# A Nanobody Against a MoaD/ThiS Family Protein

The target is a MoaD/ThiS family protein from Caulobacterales.

Target sequence: MDERRRGRELAADLRPSAGNLLRRGGAPRMISVFVPSQLTAYTGGVTRVQAQGGTVGAVLDDLDRAYPGLKFRVIDEQDRVRRHMRLFVGQEETRDVRRSIAPGEELLIFGALSGG

Starting nanobody, numbered sequentially along the chain: EVQLVESGGGLVQAGDSLRLSCTASGRTLDDLVVAWFRQAPGKEREFVSVIIARVNLADYADSVRGRFSISADSAKNTVYLQMNSLKPEDTAVYYCAVVDLFAVDAYSDPDDYDHWGQGTQVTVSS

Folding the sequences together gives this model.
């Protein structure tokens, strides 16, 4: 499956909740996701991929469907961001998978932003 | 091909301020991790500060935290290091270094950086 070029549509029969007001017109939301070099083995060497979802967690779930195993490198089984991982929605760092992602925003995943 | 030009070094007295500049050409700052390192005589190159403009992240070595401030001007493709309350132990050659944003691993490790400026001397006398 070529996830980089896929015109993937969510099977978007899910009823929107009040928190899903960003989905309009029925088209899936595509989010640009930047994957750090430590994890590009999961994406076949690609550092920028597309995923669907309105939150960090939903985007990670979609990424894991396309690239099995990637999600658990980023979050644990309790949906907590792993200690060594840093996530940004645009310029705002977050450790909360419920953080919404608006159209035009991007998710950036870093695996070792350490100062020593 | 990235080229880096540092400037702003000089001889100052303890307690003075200097501002260093690092101007990049060939690549936009939004695609780079930009760091300052310094090397005193007889010592290894040490991390000073980093900026990742894409995500508005800056960090500092403990020895300079609170005294130094890093910033970027994307229109000029230039990173600045404002050095306040300078001490004789800040005397070193200061280097600007860059690496591709998504290739960074440990931003305080000089071995992670692909391109280096030629350095600018900062000398702080007592």
């Amino acid at each position: 499956m070529d996830e980089r070029r896929r015109g993937r549509e969510l099977a978007a029969d899910l009823r929107p909740s009040a928190g899903n007001l960003l989905r309009r017109g029925g088209a899936p939301r595509m989010i640009s996701v930047f994957v750090p070099s430590q994890l590009t083995a999961y994406t076949g060497g690609v550092t920028r991929v597309q995923a669907q979802g309105g939150t960090v967690g939903a985007v990670l779930d979609d990424l894991d469907r396309a690239y099995p195993g990637l999600k658990f490198r980023v979050i644990d089984e309790q949906d907590r961001v792993r200690r060594h991982m840093r996530l940004f929605v645009g310029q705002e760092e977050t450790r909360d998978v419920r953080r919404s992602i608006a159209p035009g925003e991007e998710l950036l995943i870093f695996g070792a932003l350490s100062g020593g | 091909e990235v080229q880096l030009v540092e400037s702003g070094g000089g001889l100052v007295q303890a307690g003075d301020s200097l501002r260093l500049s690092c101007t990049a050409s060939g690549r936009t700052l939004d695609d780079l991790v930009v760091a300052w390192f310094r090397q005193a005589p007889g010592k290894e190159r040490e991390f000073v500060s980093v900026i990742i403009a894409r995500v508005n992240l800056a960090d500092y070595a403990d020895s300079v935290r609170g005294r130094f401030s890093i910033s970027a001007d994307s229109a000029k493709n230039t990173v600045y290091l404002q050095m306040n309350s300078l001490k004789p132990e800040d005397t070193a050659v200061y280097y600007c270094a860059v690496v591709d944003l998504f290739a960074v691993d440990a931003y305080s490790d000089p071995d992670d950086y692909d391109h280096w400026g030629q350095g600018t001397q900062v000398t702080v006398s007592s």

Every structure and binding outcome described here is a computational prediction rather than a measurement.

## Step 1: L101M

Where L101M is made, the nanobody's predicted affinity climbs. In CDR3, Leu101 rests against the target's Phe110, whereas methionine reaches Leu108 as well. Its longer, flexible side chain probably covers this hydrophobic strand more fully. The variant becomes the parent, the design on which further mutations are made.

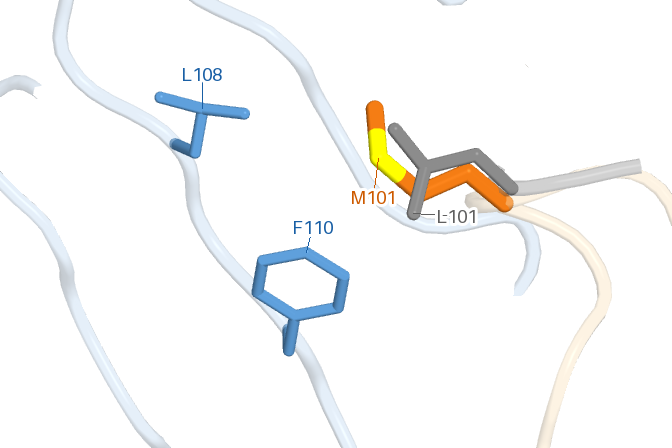
L101M beside target Leu108 and Phe110, with the old side chain gray, the new one orange and target residues blue. In every panel, a dashed line is a polar contact in that particular model; the text follows the consensus of the predictions, so the two can differ.

## Step 2: F102L

With F102L installed, the nanobody is predicted to be a superior binder. This CDR3 position trades target Pro36 and Leu108 for Thr47, keeping its Phe34 contact and backbone hydrogen bonding to Ser37. Nearby, the binder's Val104 and Asp105 gain backbone hydrogen bonds to target Gln38 and Ser114, respectively, suggesting that leucine lets the loop settle. The mutation is kept.

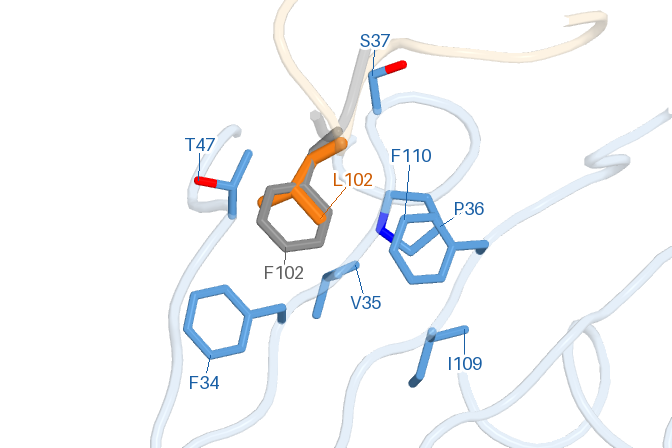
F102L among target Phe34, Pro36, Ser37, Thr47 and Phe110.

## Step 3: N56Y

Next to the parent, the N56Y variant is expected to bind worse. Asparagine and tyrosine at this CDR2 position both lie against target Gln91, so the contacts do not explain the decline. Asn56 stays.

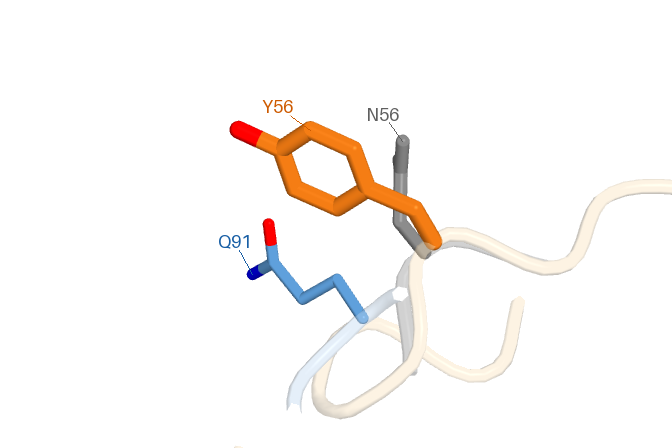
N56Y beside target Gln91.

## Step 4: I52T

With I52T, predicted binding ranks far below the parent's. Ile52 in CDR2 presses against target Leu113, but threonine only grazes Phe110. The binder's Val104 also loses Leu113, while its Asn56 and Met101 lose Gln91 and Leu108. A shorter, polar side chain apparently cannot support this hydrophobic junction, and isoleucine is retained.

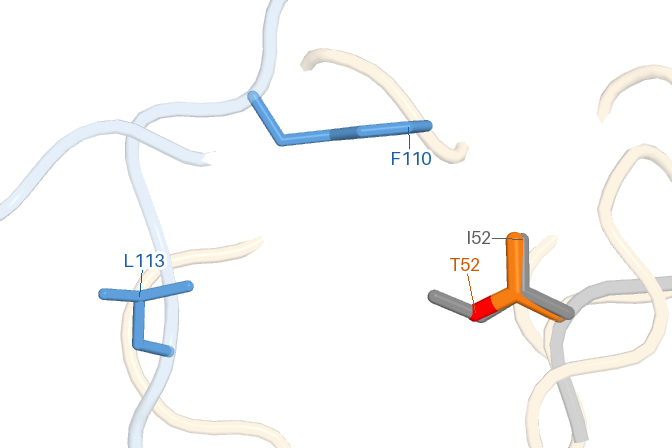
I52T with target Phe110 and Leu113.

## Step 5: N56F

Where N56F is made, computed affinity falls sharply. Phenylalanine meets target Gln91 as asparagine does, leaving no obvious cause in the contacts. Together with the tyrosine result, this suggests that an aromatic ring is poorly accommodated here. The parent stands.

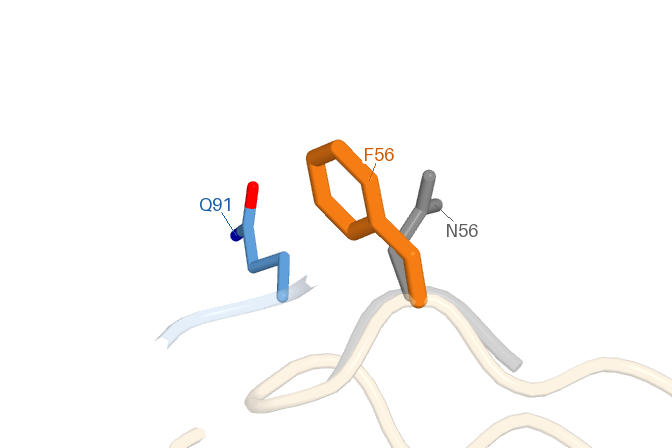
N56F beside target Gln91.

## Step 6: D31F/L57Y/D105E

With D31F/L57Y/D105E installed, the nanobody is modelled as an inferior binder. In CDR1, position 31 exchanges a salt bridge to target Arg48 for contact with Phe34. Position 57 in CDR2 remains peripheral, and position 105 gives up its backbone hydrogen bond with target Ser114 to lean on Gln38. The binder's Arg54 also leaves Phe34 and Leu108. No single mutation can be blamed, and none is carried forward.

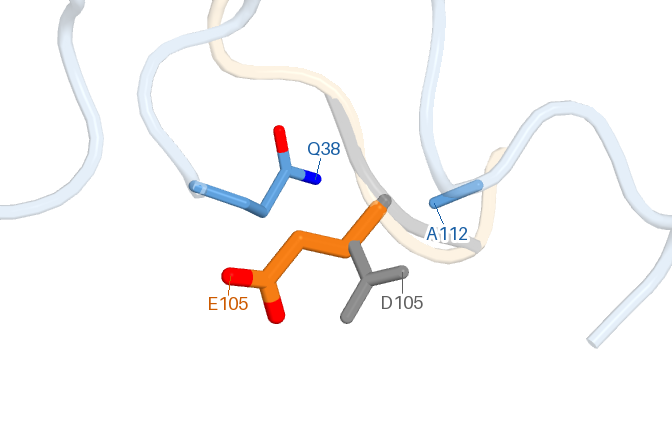
D105E near target Gln38 and Ala112, with the old binder laid onto the new pose.

## Step 7: L102G

Next to the parent, the L102G variant binds worse in the prediction. Glycine preserves the backbone hydrogen bonding to target Ser37 but has no side chain to offer Phe34 and Thr47. The binder's Arg54 and Met101 lose packing too. Backbone pairing alone seems insufficient, so Leu102 stays.

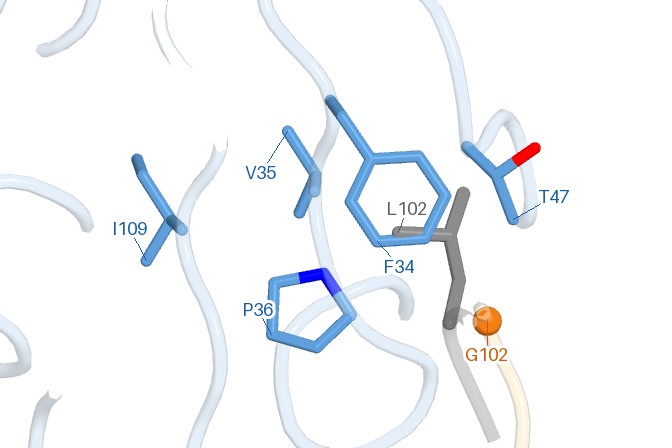
L102G among target Phe34, Val35, Pro36, Thr47 and Ile109.

## Step 8: R54L

With R54L, the nanobody is expected to rank far below the parent. Arg54 in CDR2 lies along target Phe34 and Leu108 and forms a salt bridge with Glu106, although it sits near the like charge of Arg48. Leucine merely brushes Gln91, and the binder's Leu102 loses its backbone pairing with Ser37. Arginine's interactions apparently outweigh any repulsion, and it is retained.

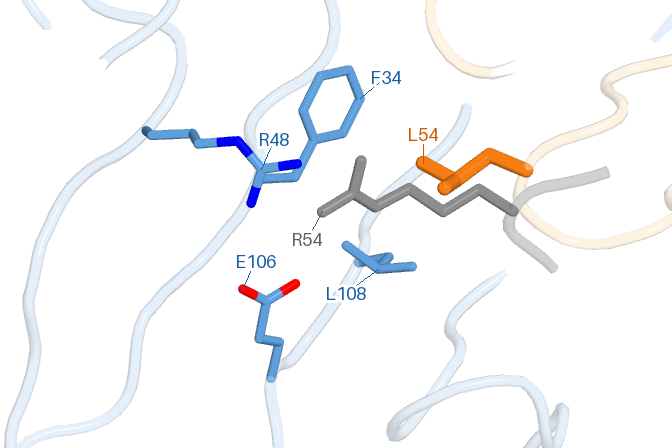
R54L with target Phe34, Arg48, Glu106 and Leu108.

## Step 9: N56G/D105E/A106D

Where N56G/D105E/A106D is made, predicted affinity climbs. Gly56 keeps only faint contact with target Gln91. Glu105 preserves the backbone pairing with target Ser114, adds further hydrogen bonding there and bonds to Gln38, which the binder's Val104 releases. Ala106 only skims target Ala112 and Ser114, whereas Asp106 hydrogen-bonds to the backbone of Gly116.

The richer polar network plausibly helps secure the target's C-terminal tail, though the individual contributions cannot be separated. All three mutations enter the parent.

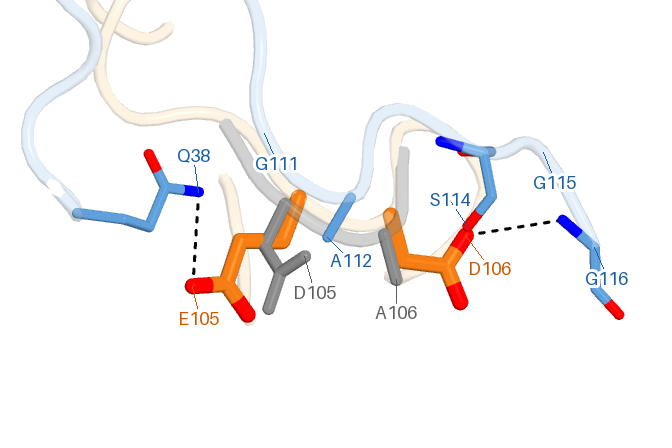
D105E and A106D with target Gln38, Ala112, Ser114 and Gly116.

## Step 10: D31F/L102F/A103E

With D31F/L102F/A103E installed, the prediction is for an inferior binder. The salt bridge from position 31 to target Arg48 disappears. Phe102 leaves target Pro36 and Ser37, reaching Arg48 and hydrogen-bonding through its backbone to Thr47. Glu103 finds no stable partner, where alanine lightly touches Ser37. The pose shifts, the cause cannot be assigned to one mutation, and the parent stands.

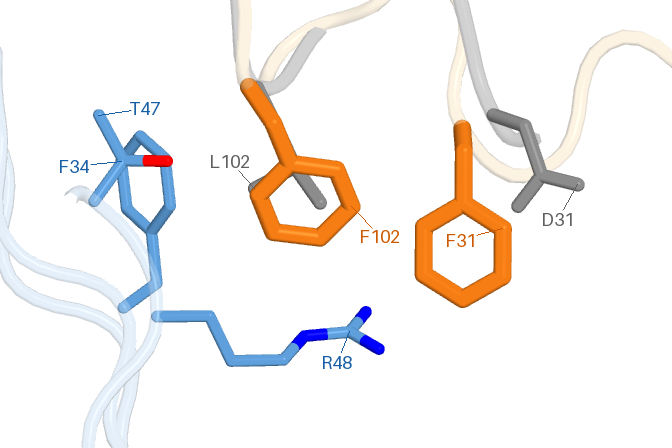
L102F and D31F near target Phe34, Thr47 and Arg48, with the old binder laid onto the new pose.

## Step 11: D31F

Next to the parent, the D31F variant is computed to bind worse. The ring reaches target Phe34 at the cost of the Arg48 salt bridge, while the binder's Arg54 and Met101 both lose Phe34. The new contact seems to compete with existing ones rather than add to them. Asp31 stays.

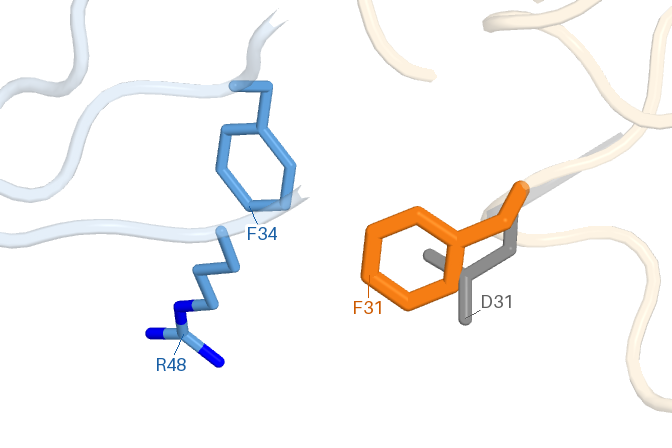
D31F beside target Phe34 and Arg48.

## Step 12: D31G/A103G/Y107R

With D31G/A103G/Y107R, modelled binding ranks far below the parent's. Gly31 forfeits the salt bridge to target Arg48, and position 103 remains marginal. In CDR3, Arg107 lies along target Leu113, Ser114 and Gly115 as tyrosine does, but lacks its backbone hydrogen bond with Ser114. Weakening separate anchors together may explain the large drop. The set is discarded.

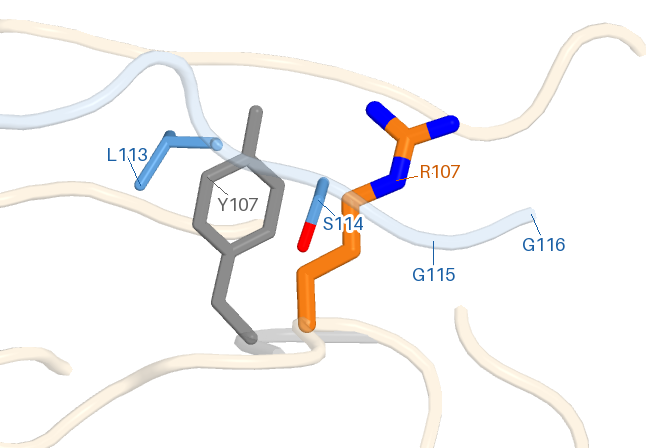
Y107R along target Leu113 to Gly116, with the old binder laid onto the new pose.

## Step 13: R54H/L57I/A103G

Where R54H/L57I/A103G is made, predicted affinity drops steeply. The variant cannot be placed reliably on the target, so its contacts are unknown. The parent's Leu57 and Ala103 hardly engage the target, making the loss of Arg54 a plausible but unproven cause. The parent is unchanged.

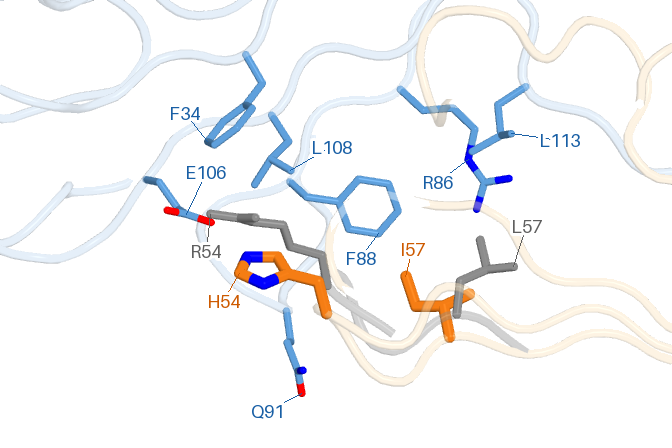
R54H and L57I near target Phe34, Phe88, Glu106 and Leu108, with the variant laid onto the parent's pose.

## Step 14: G56N/A103G/Y107K

With G56N/A103G/Y107K installed, the nanobody is expected to be a far inferior binder. Positions 56 and 103 make little contact before or after. Lys107 keeps target Leu113 but loses Ser114 and Gly115, and hydrogen bonds from the binder's Leu102 to Ser37 and Glu105 to Gln38 are lost. Tyrosine may help organize CDR3, although its replacement is not isolated. None of the three is kept.

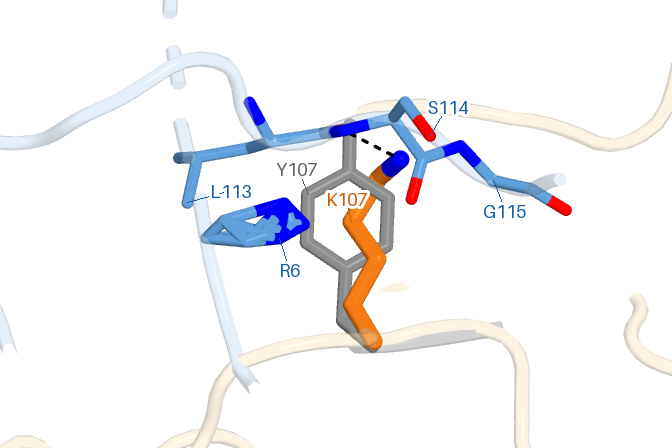
Y107K near target Arg6, Leu113, Ser114 and Gly115, with the old binder laid onto the new pose.

## Step 15: L102F

Next to the parent, the L102F variant is predicted to bind far worse. Phenylalanine keeps target Phe34 and Thr47 and gains Phe110, but loses Pro36 and its hydrogen bonding to Ser37. The pose shifts, and the binder's Arg54 leaves Phe34 and Leu108. In keeping with step 2, the ring appears too bulky for the loop's preferred seating. Leucine stays.

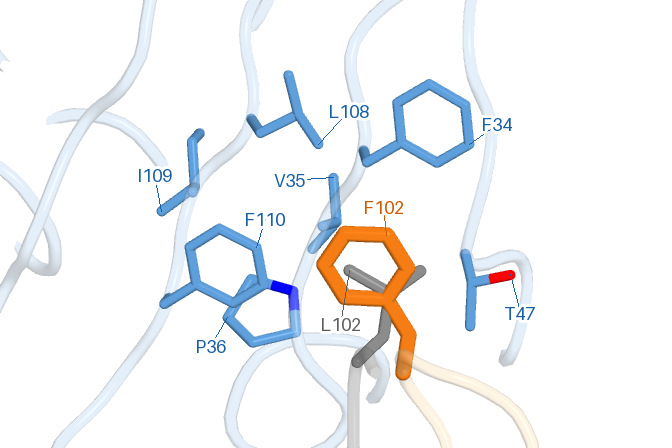
L102F among target Phe34, Pro36, Thr47, Leu108 and Phe110.

## Step 16: R54I

With R54I, computed binding ranks far below the parent's, and no dependable binding geometry emerges. Isoleucine has neither arginine's reach nor its charge for target Glu106, which may explain why it fares poorly, as leucine does. Arg54 is retained.

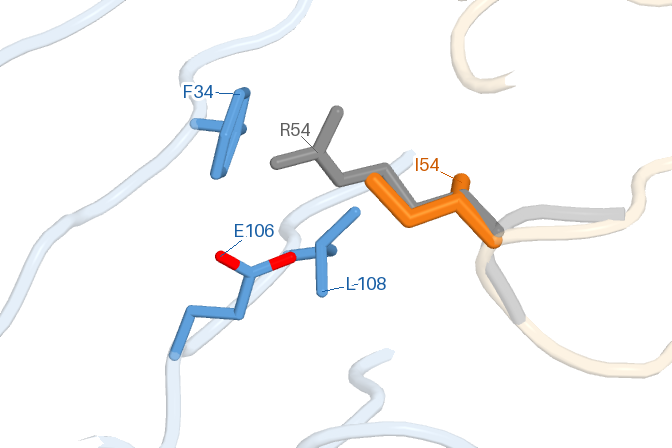
R54I near target Phe34, Glu106 and Leu108, with the variant laid onto the parent's pose.

## The Resulting Design

The best design is that of step 9, carrying N56G/L101M/F102L/D105E/A106D. It is predicted to bind far better than the starting nanobody, with moderate confidence in the modelled interface.

Final sequence: EVQLVESGGGLVQAGDSLRLSCTASGRTLDDLVVAWFRQAPGKEREFVSVIIARVGLADYADSVRGRFSISADSAKNTVYLQMNSLKPEDTAVYYCAVVDMLAVEDYSDPDDYDHWGQGTQVTVSS

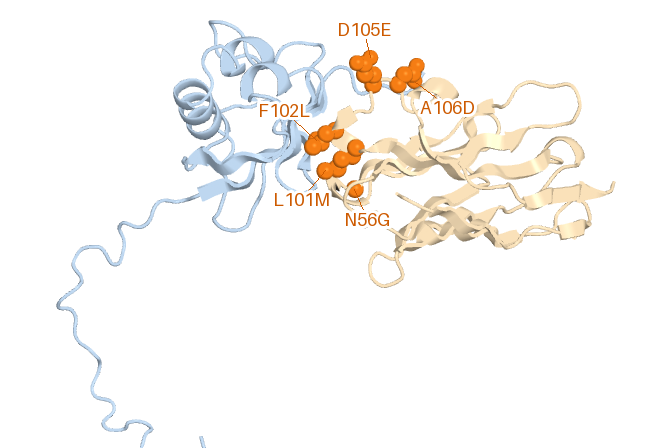
The final complex, with the target pale blue, the binder pale orange and side chains that differ from the start as orange spheres.

## What the Target Wants

The predictions favor nonaromatic, hydrophobic side chains against the target's nonpolar surface. The binder's Val55 and flexible Met101 together cover target Phe34, Phe88, Leu108 and Phe110, while its Ile52 and Val104 hold Leu113. At binder position 102, leucine is preferred to both glycine and phenylalanine, combining side-chain packing with backbone bonding to target Ser37.

Around this core, they favor complementary charges: binder Arg54 for target Glu106, and binder Asp31 for target Arg48. The target's tail, Ser114 to Gly116, is held by hydrogen bonds from the binder's Glu105, Asp106, Tyr107 and Ser108, though none of these is tested alone.

The predictions argue against aromatic rings at binder positions 31, 56 and 102, threonine at 52 and replacement of Arg54. Less certainly, they also disfavor a basic residue in place of Tyr107.